Client: The target is a tRNA nuclease CdiA C-terminal domain-containing protein from Coriobacteriia.

Target sequence: MKNNQGKIIIAPDINLWEQEYETAQALAKAGLTVEFVRRSEENRRTSADAVINGLVWEMKAPKADNARAIDRNLRRALHQSANIIFDSRRMKKLPDAVIERELRKHAQEVRSIKHLWFINRRQEIIDIK

Starting antibody Fv: VH: QVQLQESGPGLVKPSETLSLTCTVSGFSVTDYSVHWVRQAPGKGLEWLGVIGDEVFINYNTPFTSRLTISVDTSKNQFSLKLSSVTAADTAVYYCARKLDTYFDHWGQGTLVTVSS VL: EIVLTQSPDFQSVTPKEKVTITCRASQSVDDNLHWYQQKPDQSPKLLIKHASTLVSGIPSRFSGSGSGTDFTLTINSLEAEDAATYYCQQSEFLRRTFGQGTKLEIK

Modelled complex:
């Protein structure tokens, strides 16, 4: 019973945040290989870079259920990478359609975002930008 | 109803491989991850590792060279192998289902004694 | 590794008294801290999830509080059946860790 699932590859001594693992699982179920490698910068203890298709991605999975949380998380993610994965599955009160609309708005307004993927409550990977 | 049950030999000689199975019912192994935790006699709980659906494995750092966790979805079984055991590996071994981020159901545990 | 330090390690308590057990994390675990009860020769049983949410079926004398690094489990009116060892456990990181445990006995 083999499927076309991707992989999660974690470098030795990396202890992922639980939400990073949950985001990576959704990506792997969509067929992507997500590799976590040791970050060269020392600002975050045990932090790791997520590499997918040769690009470094920043993954965000906020709990707060409001539009300010979307804006705040995108701005923070841009400090780390122009390639962003936004996982809304912990934002329990906002409908997926509202979140998608806000993400598309921010992607148009913020030129420095080069790639933005949205993971919704159905674990679908939606290409925003 | 959710059930997990560990099984295995109970006695293992030093340097050999400890092999356990966790048989589950009441949920799909593709919908929930199962974690392995152990408890040495009179001691606290120690997380060993997890396998998600068939592809995603993570182990506690001290065990990375000795531990293998696997799943057989056709049998609703998870398996644990720990190689090169010593007396320090004597413990009750549990499997536990993760819901959200916590363990909502545990097996009854199985004692494995490592003795020459 | 996230170290969870419980206090006290052991406490002998008179029935109907209030019991407080603390758990301190070596770094923030947000509200991803859970409490388990383990009676002798039994598996752990989940009591409180996400620091303060009482699990269905657990008596209301149990409560939890805290976030970040400092957490408390409270038993408001201890009953004889509450004699057990109590563990905190963090799930902020993929590699779970448990506190060393707090053993409660009834006087």
């Amino acid at each position: 019973m083999k499927n076309n699932q991707g992989k999660i590859i974690i470098a030795p001594d990396i202890n992922l945040w639980e939400q990073e693992y949950e985001t990576a699982q959704a990506l792997a179920k969509a067929g992507l290989t997500v590799e976590f490698v040791r970050r060269s910068e020392e600002n975050r203890r045990t932090s790791a870079d997520a590499v997918i298709n040769g690009l470094v991605w920043e993954m965000k999975a906020p709990k707060a259920d409001n539009a300010r949380a979307i804006d705040r998380n995108l701005r923070r993610a841009l400090h780390q990478s122009a390639n962003i994965i936004f996982d809304s599955r912990r934002m329990k009160k906002l409908p997926d359609a509202v979140i998608e609309r806000e993400l598309r708005k921010h992607a148009q307004e913020v030129r420095s975002i080069k790639h933005l993927w949205f993971i919704n409550r159905r674990q679908e990977i939606i290409d925003i930008k | 109803q959710v059930q997990l049950q560990e099984s295995g030999p109970g006695l293992v000689k030093p340097s050999e491989t400890l092999s356990l199975t966790c048989t589950v019912s009441g949920f799909s192994v593709t919908d929930y991850s199962v974690h392995w935790v152990r408890q040495a006699p009179g001691k606290g709980l120690e997380w060993l590792g997890v396998i998600g659906d068939e592809v995603f494995i993570n182990y506690n750092t001290p065990f990375t060279s000795r531990l293998t966790i696997s799943v057989d979805t056709s049998k609703n079984q998870f398996s644990l192998k720990l190689s090169s055991v010593t007396a320090a590996d004597t413990a009750v071994y549990y499997c536990a289902r993760k819901l959200d981020t916590y363990f909502d159901h545990w097996g009854q545990g199985t004692l494995v004694t490592v003795s020459s | 590794e996230i170290v969870l330090t419980q206090s006290p390690d052991f406490q002998s308590v008179t029935p109907k008294e209030k019991v407080t057990i603390t758990c301190r994390a070596s770094q923030s675990v947000d509200d991803n801290l859970h409490w388990y009860q383990q009676k002798p020769d039994q598996s752990p049983k989940l009591l409180i999830k996400h620091a303060s949410t009482l699990v269905s079926g657990i008596p209301s004398r149990f409560s939890g509080s805290g976030s970040g690094t400092d957490f408390t489990l409270t038993i408001n009116s201890l009953e004889a059946e509450d004699a057990a060892t109590y563990y905190c456990q963090q799930s902020e990181f993929l590699r779970r860790t448990f506190g060393q445990g707090t053993k409660l006995e009834i006087k």

Consultant: The structures and outcomes here are all model-based predictions, untested by experiment.

Client: Numbering sequentially along each chain, is VH V55I predicted to strengthen or weaken binding?

Consultant: It is predicted to strengthen it. In CDR-H2, valine rests against target Q5, whereas isoleucine meets target I8 on a strand. The extra carbon probably helps it reach a more hydrophobic partner. This candidate becomes the incumbent, the design that further mutations build on.

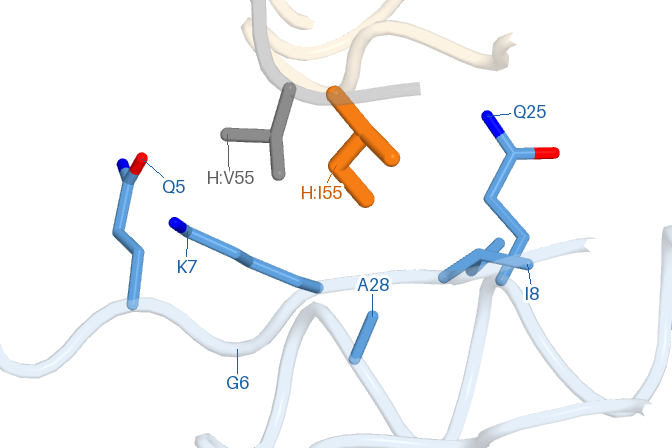
VH V55I near target Q5 and I8, with the old side chain gray, the new one orange and target residues blue. Throughout, dashed lines are the polar contacts of just the one model drawn; the discussion ignores those that don't recur across predictions.

Client: How would VL F93W change engagement with the target?

Consultant: It weakens predicted engagement, so the incumbent stays. This CDR-L3 phenylalanine lies against target N15 and W17, and tryptophan adds target L16 and S47. VH F56 also gains contacts, but VH I55 leaves target I8 and VL E92 loses its packing on target W17. The larger ring may gain surface at the expense of fit elsewhere.

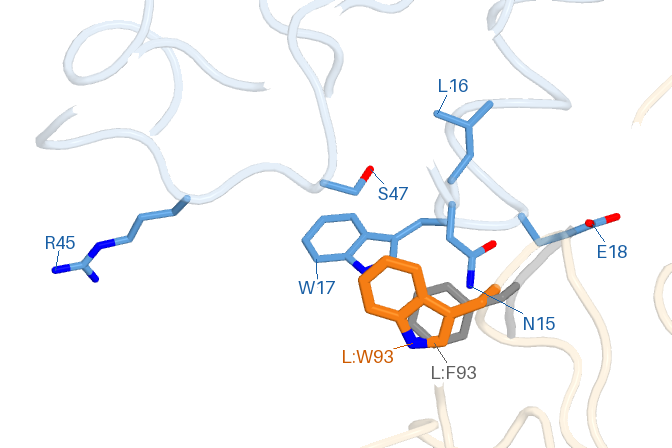
VL F93W beside target N15, L16, W17 and S47.

Client: Tell me how VL L94G alters the interaction.

Consultant: The predicted interaction is greatly diminished, and leucine stays. It packs against target L16 and Y21 and forms a backbone hydrogen bond with that same L16. The glycine candidate cannot be placed reliably, so its contacts are unknown. Plausibly, it removes a hydrophobic anchor and loosens CDR-L3.

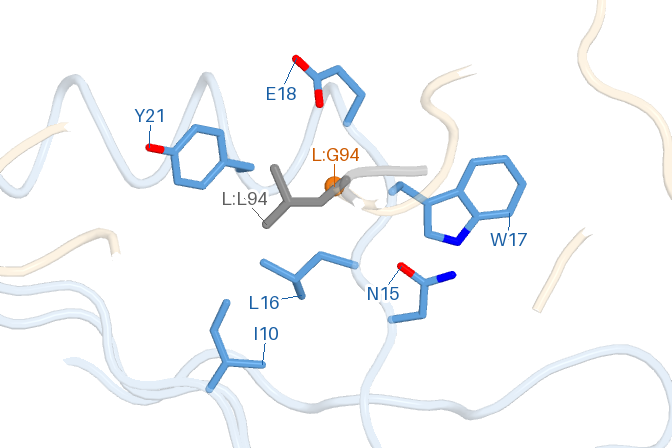
VL L94G laid onto the incumbent's pose, near target L16 and Y21.

Client: Is VH D53E expected to strengthen or weaken binding?

Consultant: Neither; predicted binding stays about the same. The CDR-H2 aspartate only grazes target K29, and glutamate only grazes target Q5, so neither acid seems to contribute much. VH I55 loses contact with target I8 without evident cost. The incumbent stands.

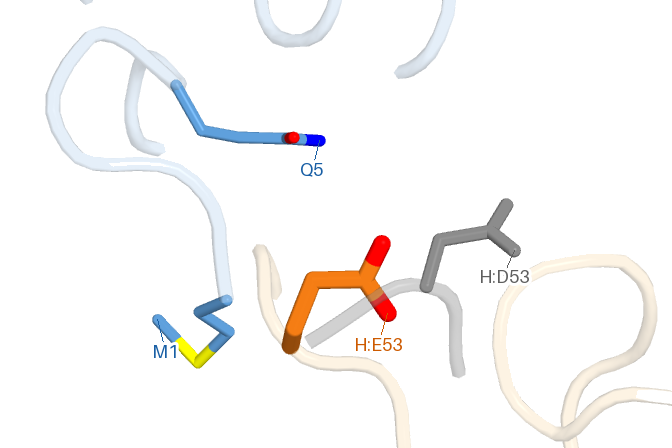
VH D53E near target M1 and Q5, with the old binder laid onto the new pose.

Client: What would VL E92H do to engagement?

Consultant: It weakens modelled engagement sharply and is dropped. Histidine keeps this CDR-L3 position's packing on target W17 and its backbone hydrogen bond with target E18. However, the salt bridge from VL D30 to target K63 disappears. Removing a negative charge may make this region less hospitable to the lysine.

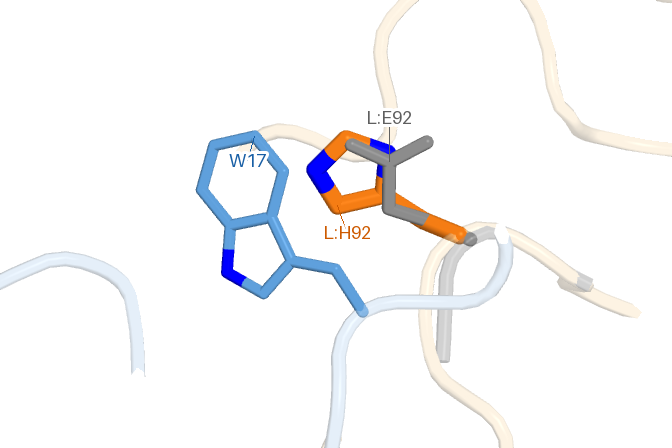
VL E92H beside target W17.

Client: How do VH D53G, F56L and Y59F together alter the interaction?

Consultant: The predicted interaction is enhanced. Within CDR-H2, glycine gives up a marginal contact with target K29. Leucine forms a backbone hydrogen bond with target I8, which the old phenylalanine only brushes. Position 59 trades a faint touch on target P12 for packing against target I10. A closer fit along the target strand may explain the gain, though no mutation can be credited alone. All three enter the incumbent.

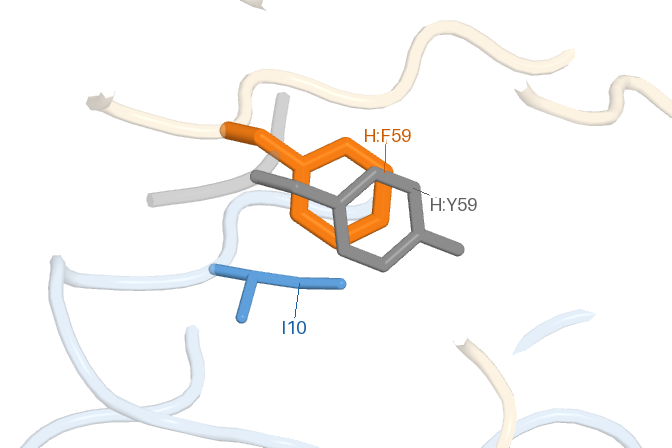
VH Y59F beside target I10.

Client: Is VH N58E predicted to strengthen or weaken binding?

Consultant: Neither; computed binding is about level, so asparagine remains. It skims target I8 and I10, while glutamate skims only the latter, and VL R95 loses its packing on target N15. This CDR-H2 side chain appears to carry little load.

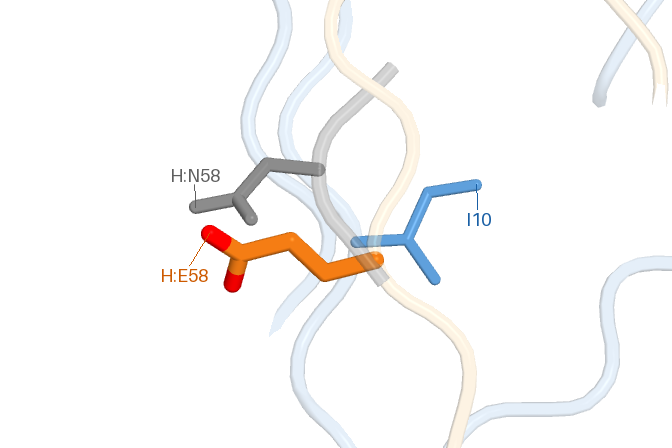
VH N58E beside target I10.

Client: How would VL E92I, F93I and L94V change engagement?

Consultant: They weaken predicted engagement greatly, and none is kept. CDR-L3 retains its backbone hydrogen bonds with target L16 and E18 and much of its packing, while position 93 swaps target T46 for L16. But the pose shifts: VH I51 gains a backbone hydrogen bond to target Y21, while VH E54 leaves target Q5 and VH I55 leaves target Q25 and A28. Consecutive beta-branched residues might seat the loop differently, although their effects cannot be separated.

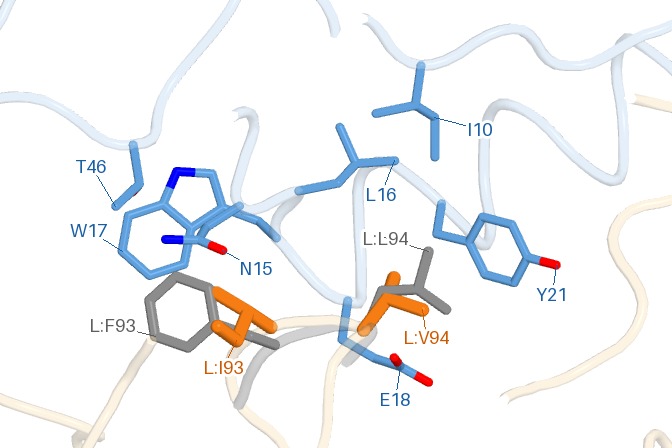
VL L94V and F93I among target N15, L16, W17 and Y21.

Client: Describe how VL D31N alters the interaction.

Consultant: It leaves the predicted interaction essentially unaltered, and the incumbent holds. Here the CDR-L1 aspartate only just reaches target K63, and asparagine has no lasting contact, so there may be little to lose. VH F59 also slips off target I10 without a clear penalty.

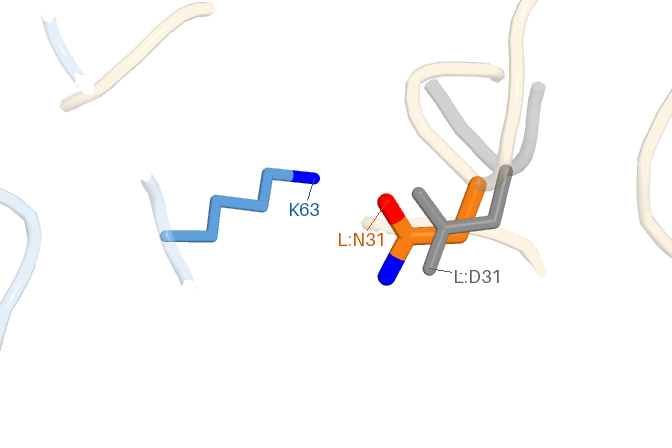
VL D31N near target K63.

Client: Are VH I55Y and L56V with VL F93S predicted to strengthen or weaken binding?

Consultant: They are predicted to weaken it severely, so the incumbent is unchanged. Tyrosine keeps the packing on target I8, Q25 and A28 and adds a hydrogen bond to that glutamine. Valine preserves the backbone bond with target I8. Serine replaces packing against target N15, W17 and T46 with a hydrogen bond to target N15. Losing that aromatic surface is a plausible cause, but this candidate does not isolate it.

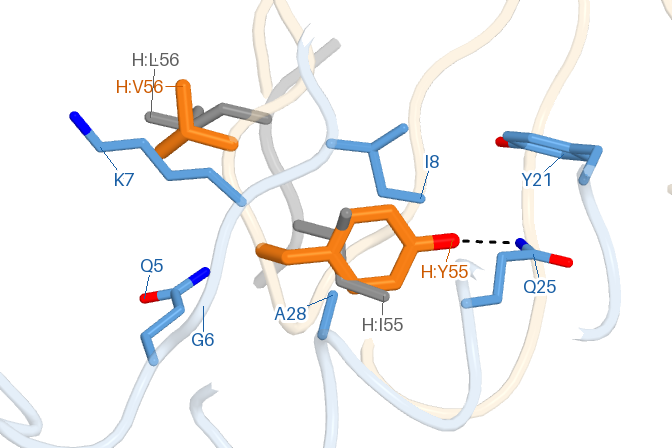
VH I55Y and L56V near target I8, Q25 and A28.

Client: How would VH L56W with VL S91Y and F93S change engagement?

Consultant: Expected engagement is far weaker, and the candidate is set aside. In the incumbent, VH L56 bonds through its backbone to target I8, VL S91 brushes target E18, and VL F93 covers target N15, W17 and T46. No dependable pose emerges for comparison. Crowding by the new rings or loss of the old one could contribute.

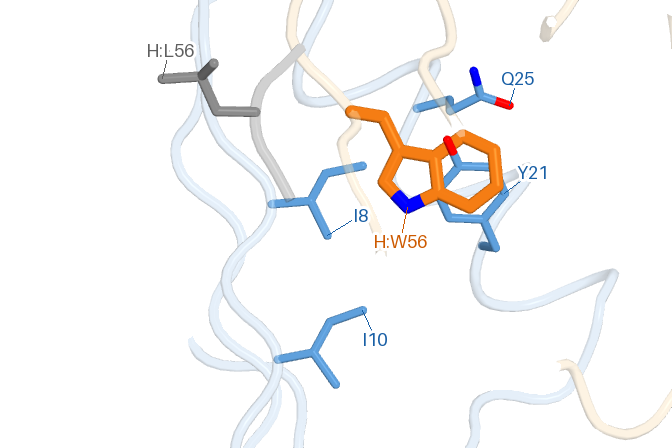
VH L56W laid onto the incumbent's pose, near target I8, I10, Y21 and Q25.

Client: How does VH S33D alter the interaction?

Consultant: The modelled interaction is enhanced. Serine in CDR-H1 has no stable partner, whereas aspartate hydrogen-bonds to Y21 and Q25 on the target helix. Its carboxylate is a good acceptor and probably reaches donors that the shorter serine misses. The mutation joins the incumbent.

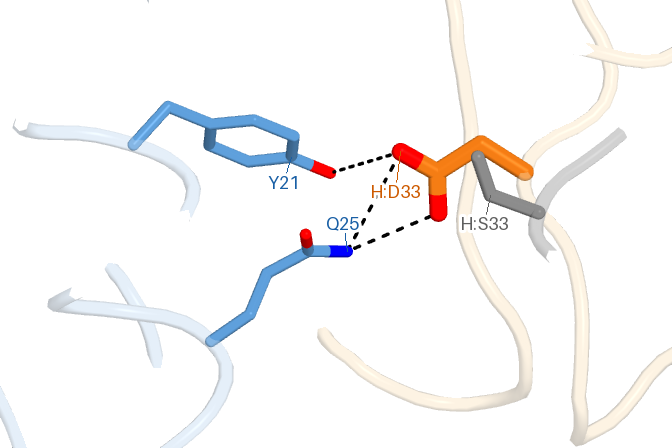
VH S33D beside target Y21 and Q25.

Client: Is VL S91G expected to strengthen or weaken binding?

Consultant: Neither; predicted binding is much the same, and serine stays. Either residue makes only glancing contact with target E18. Elsewhere, VH L56 gains packing on target I8, VH D100 approaches the like-charged target E22, and VH I55, I57 and N60 lose packing on target Q25, Y21 and P12, respectively. These shifts have no clear net effect.

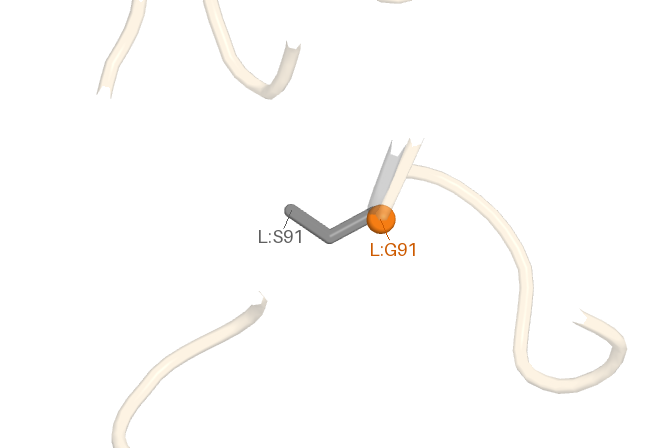
VL S91G, with no target residue close enough to be drawn.

Client: How would VH I55L change engagement?

Consultant: It leaves predicted engagement about unchanged, so isoleucine is retained. Leucine keeps target A28 but exchanges target I8 and Q25 for Q5 and K29, while VL R95 gains a hydrogen bond to the backbone of target I14. An aliphatic side chain of equal size seems to find comparable packing.

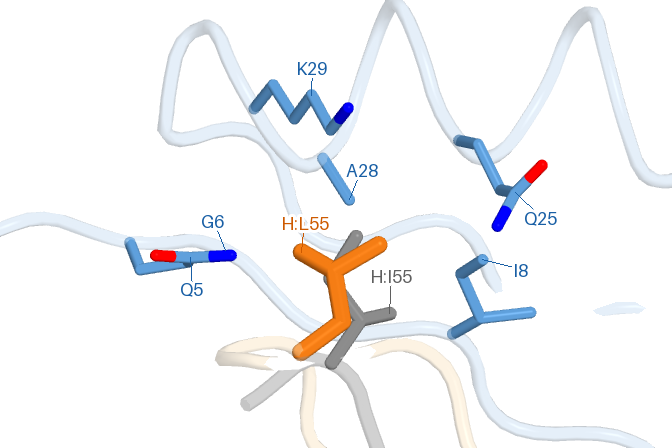
VH I55L among target Q5, I8, Q25, A28 and K29.

Client: Tell me how VH L56M alters the interaction.

Consultant: The computed interaction is practically unaltered, and leucine stays. In this incumbent it sits at the edge of contact with target I8, while methionine makes a backbone hydrogen bond there. Leucine and valine show that bond in other candidates, so it probably does not depend on methionine.

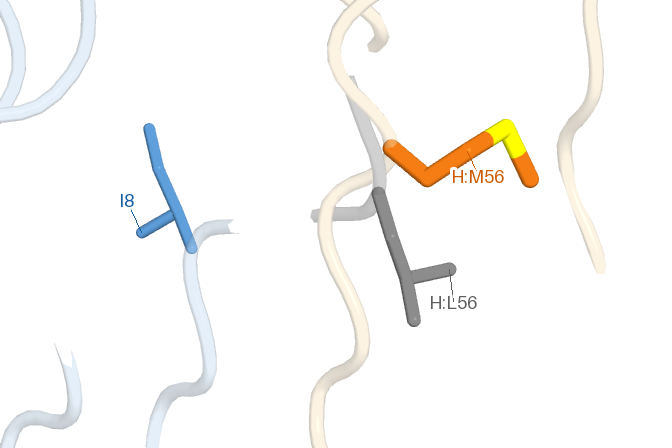
VH L56M beside target I8.

Client: Which design comes out best overall?

Consultant: The incumbent carrying VH S33D, D53G, V55I, F56L and Y59F, with VL unchanged. It is predicted to bind far better than the start, with a confidently modelled interface.

Its sequence: VH: QVQLQESGPGLVKPSETLSLTCTVSGFSVTDYDVHWVRQAPGKGLEWLGVIGGEILINFNTPFTSRLTISVDTSKNQFSLKLSSVTAADTAVYYCARKLDTYFDHWGQGTLVTVSS VL: EIVLTQSPDFQSVTPKEKVTITCRASQSVDDNLHWYQQKPDQSPKLLIKHASTLVSGIPSRFSGSGSGTDFTLTINSLEAEDAATYYCQQSEFLRRTFGQGTKLEIK

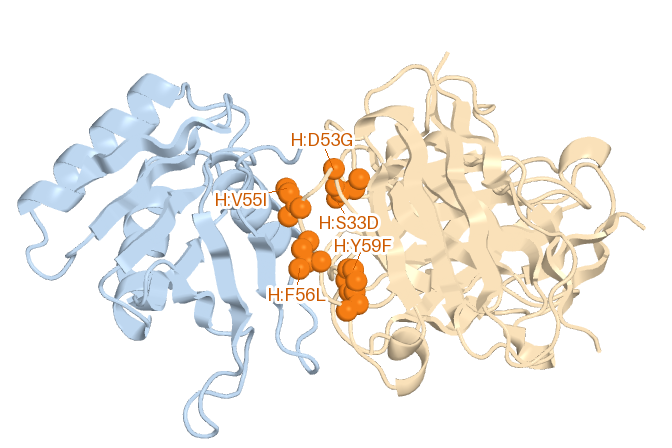
The whole final complex, with the target pale blue, the binder pale orange and side chains that differ from the start as orange spheres.

Client: What does this target want from a binder?

Consultant: The predictions favor a CDR-L3 whose backbone pairs with target L16 and E18, with glutamate at VL 92, phenylalanine at VL 93 against target W17, and leucine at VL 94 against target L16 and Y21. Complementary charges surround it: VH K98 meets target E18 and E22, VL R96 meets target E18, and VL D30 and D31 meet target K63. Of these, only VL D31 is varied, and it tolerates asparagine.

On VH, they favor a hydrogen-bond acceptor such as aspartate at 33 for target Y21 and Q25, isoleucine or leucine at 55, and G53, L56 and F59 as a set. They argue against histidine at VL 92, tryptophan at VL 93 and glycine at VL 94, and against each tested combination that replaces VL F93. Extra contacts alone do not ensure better predicted binding.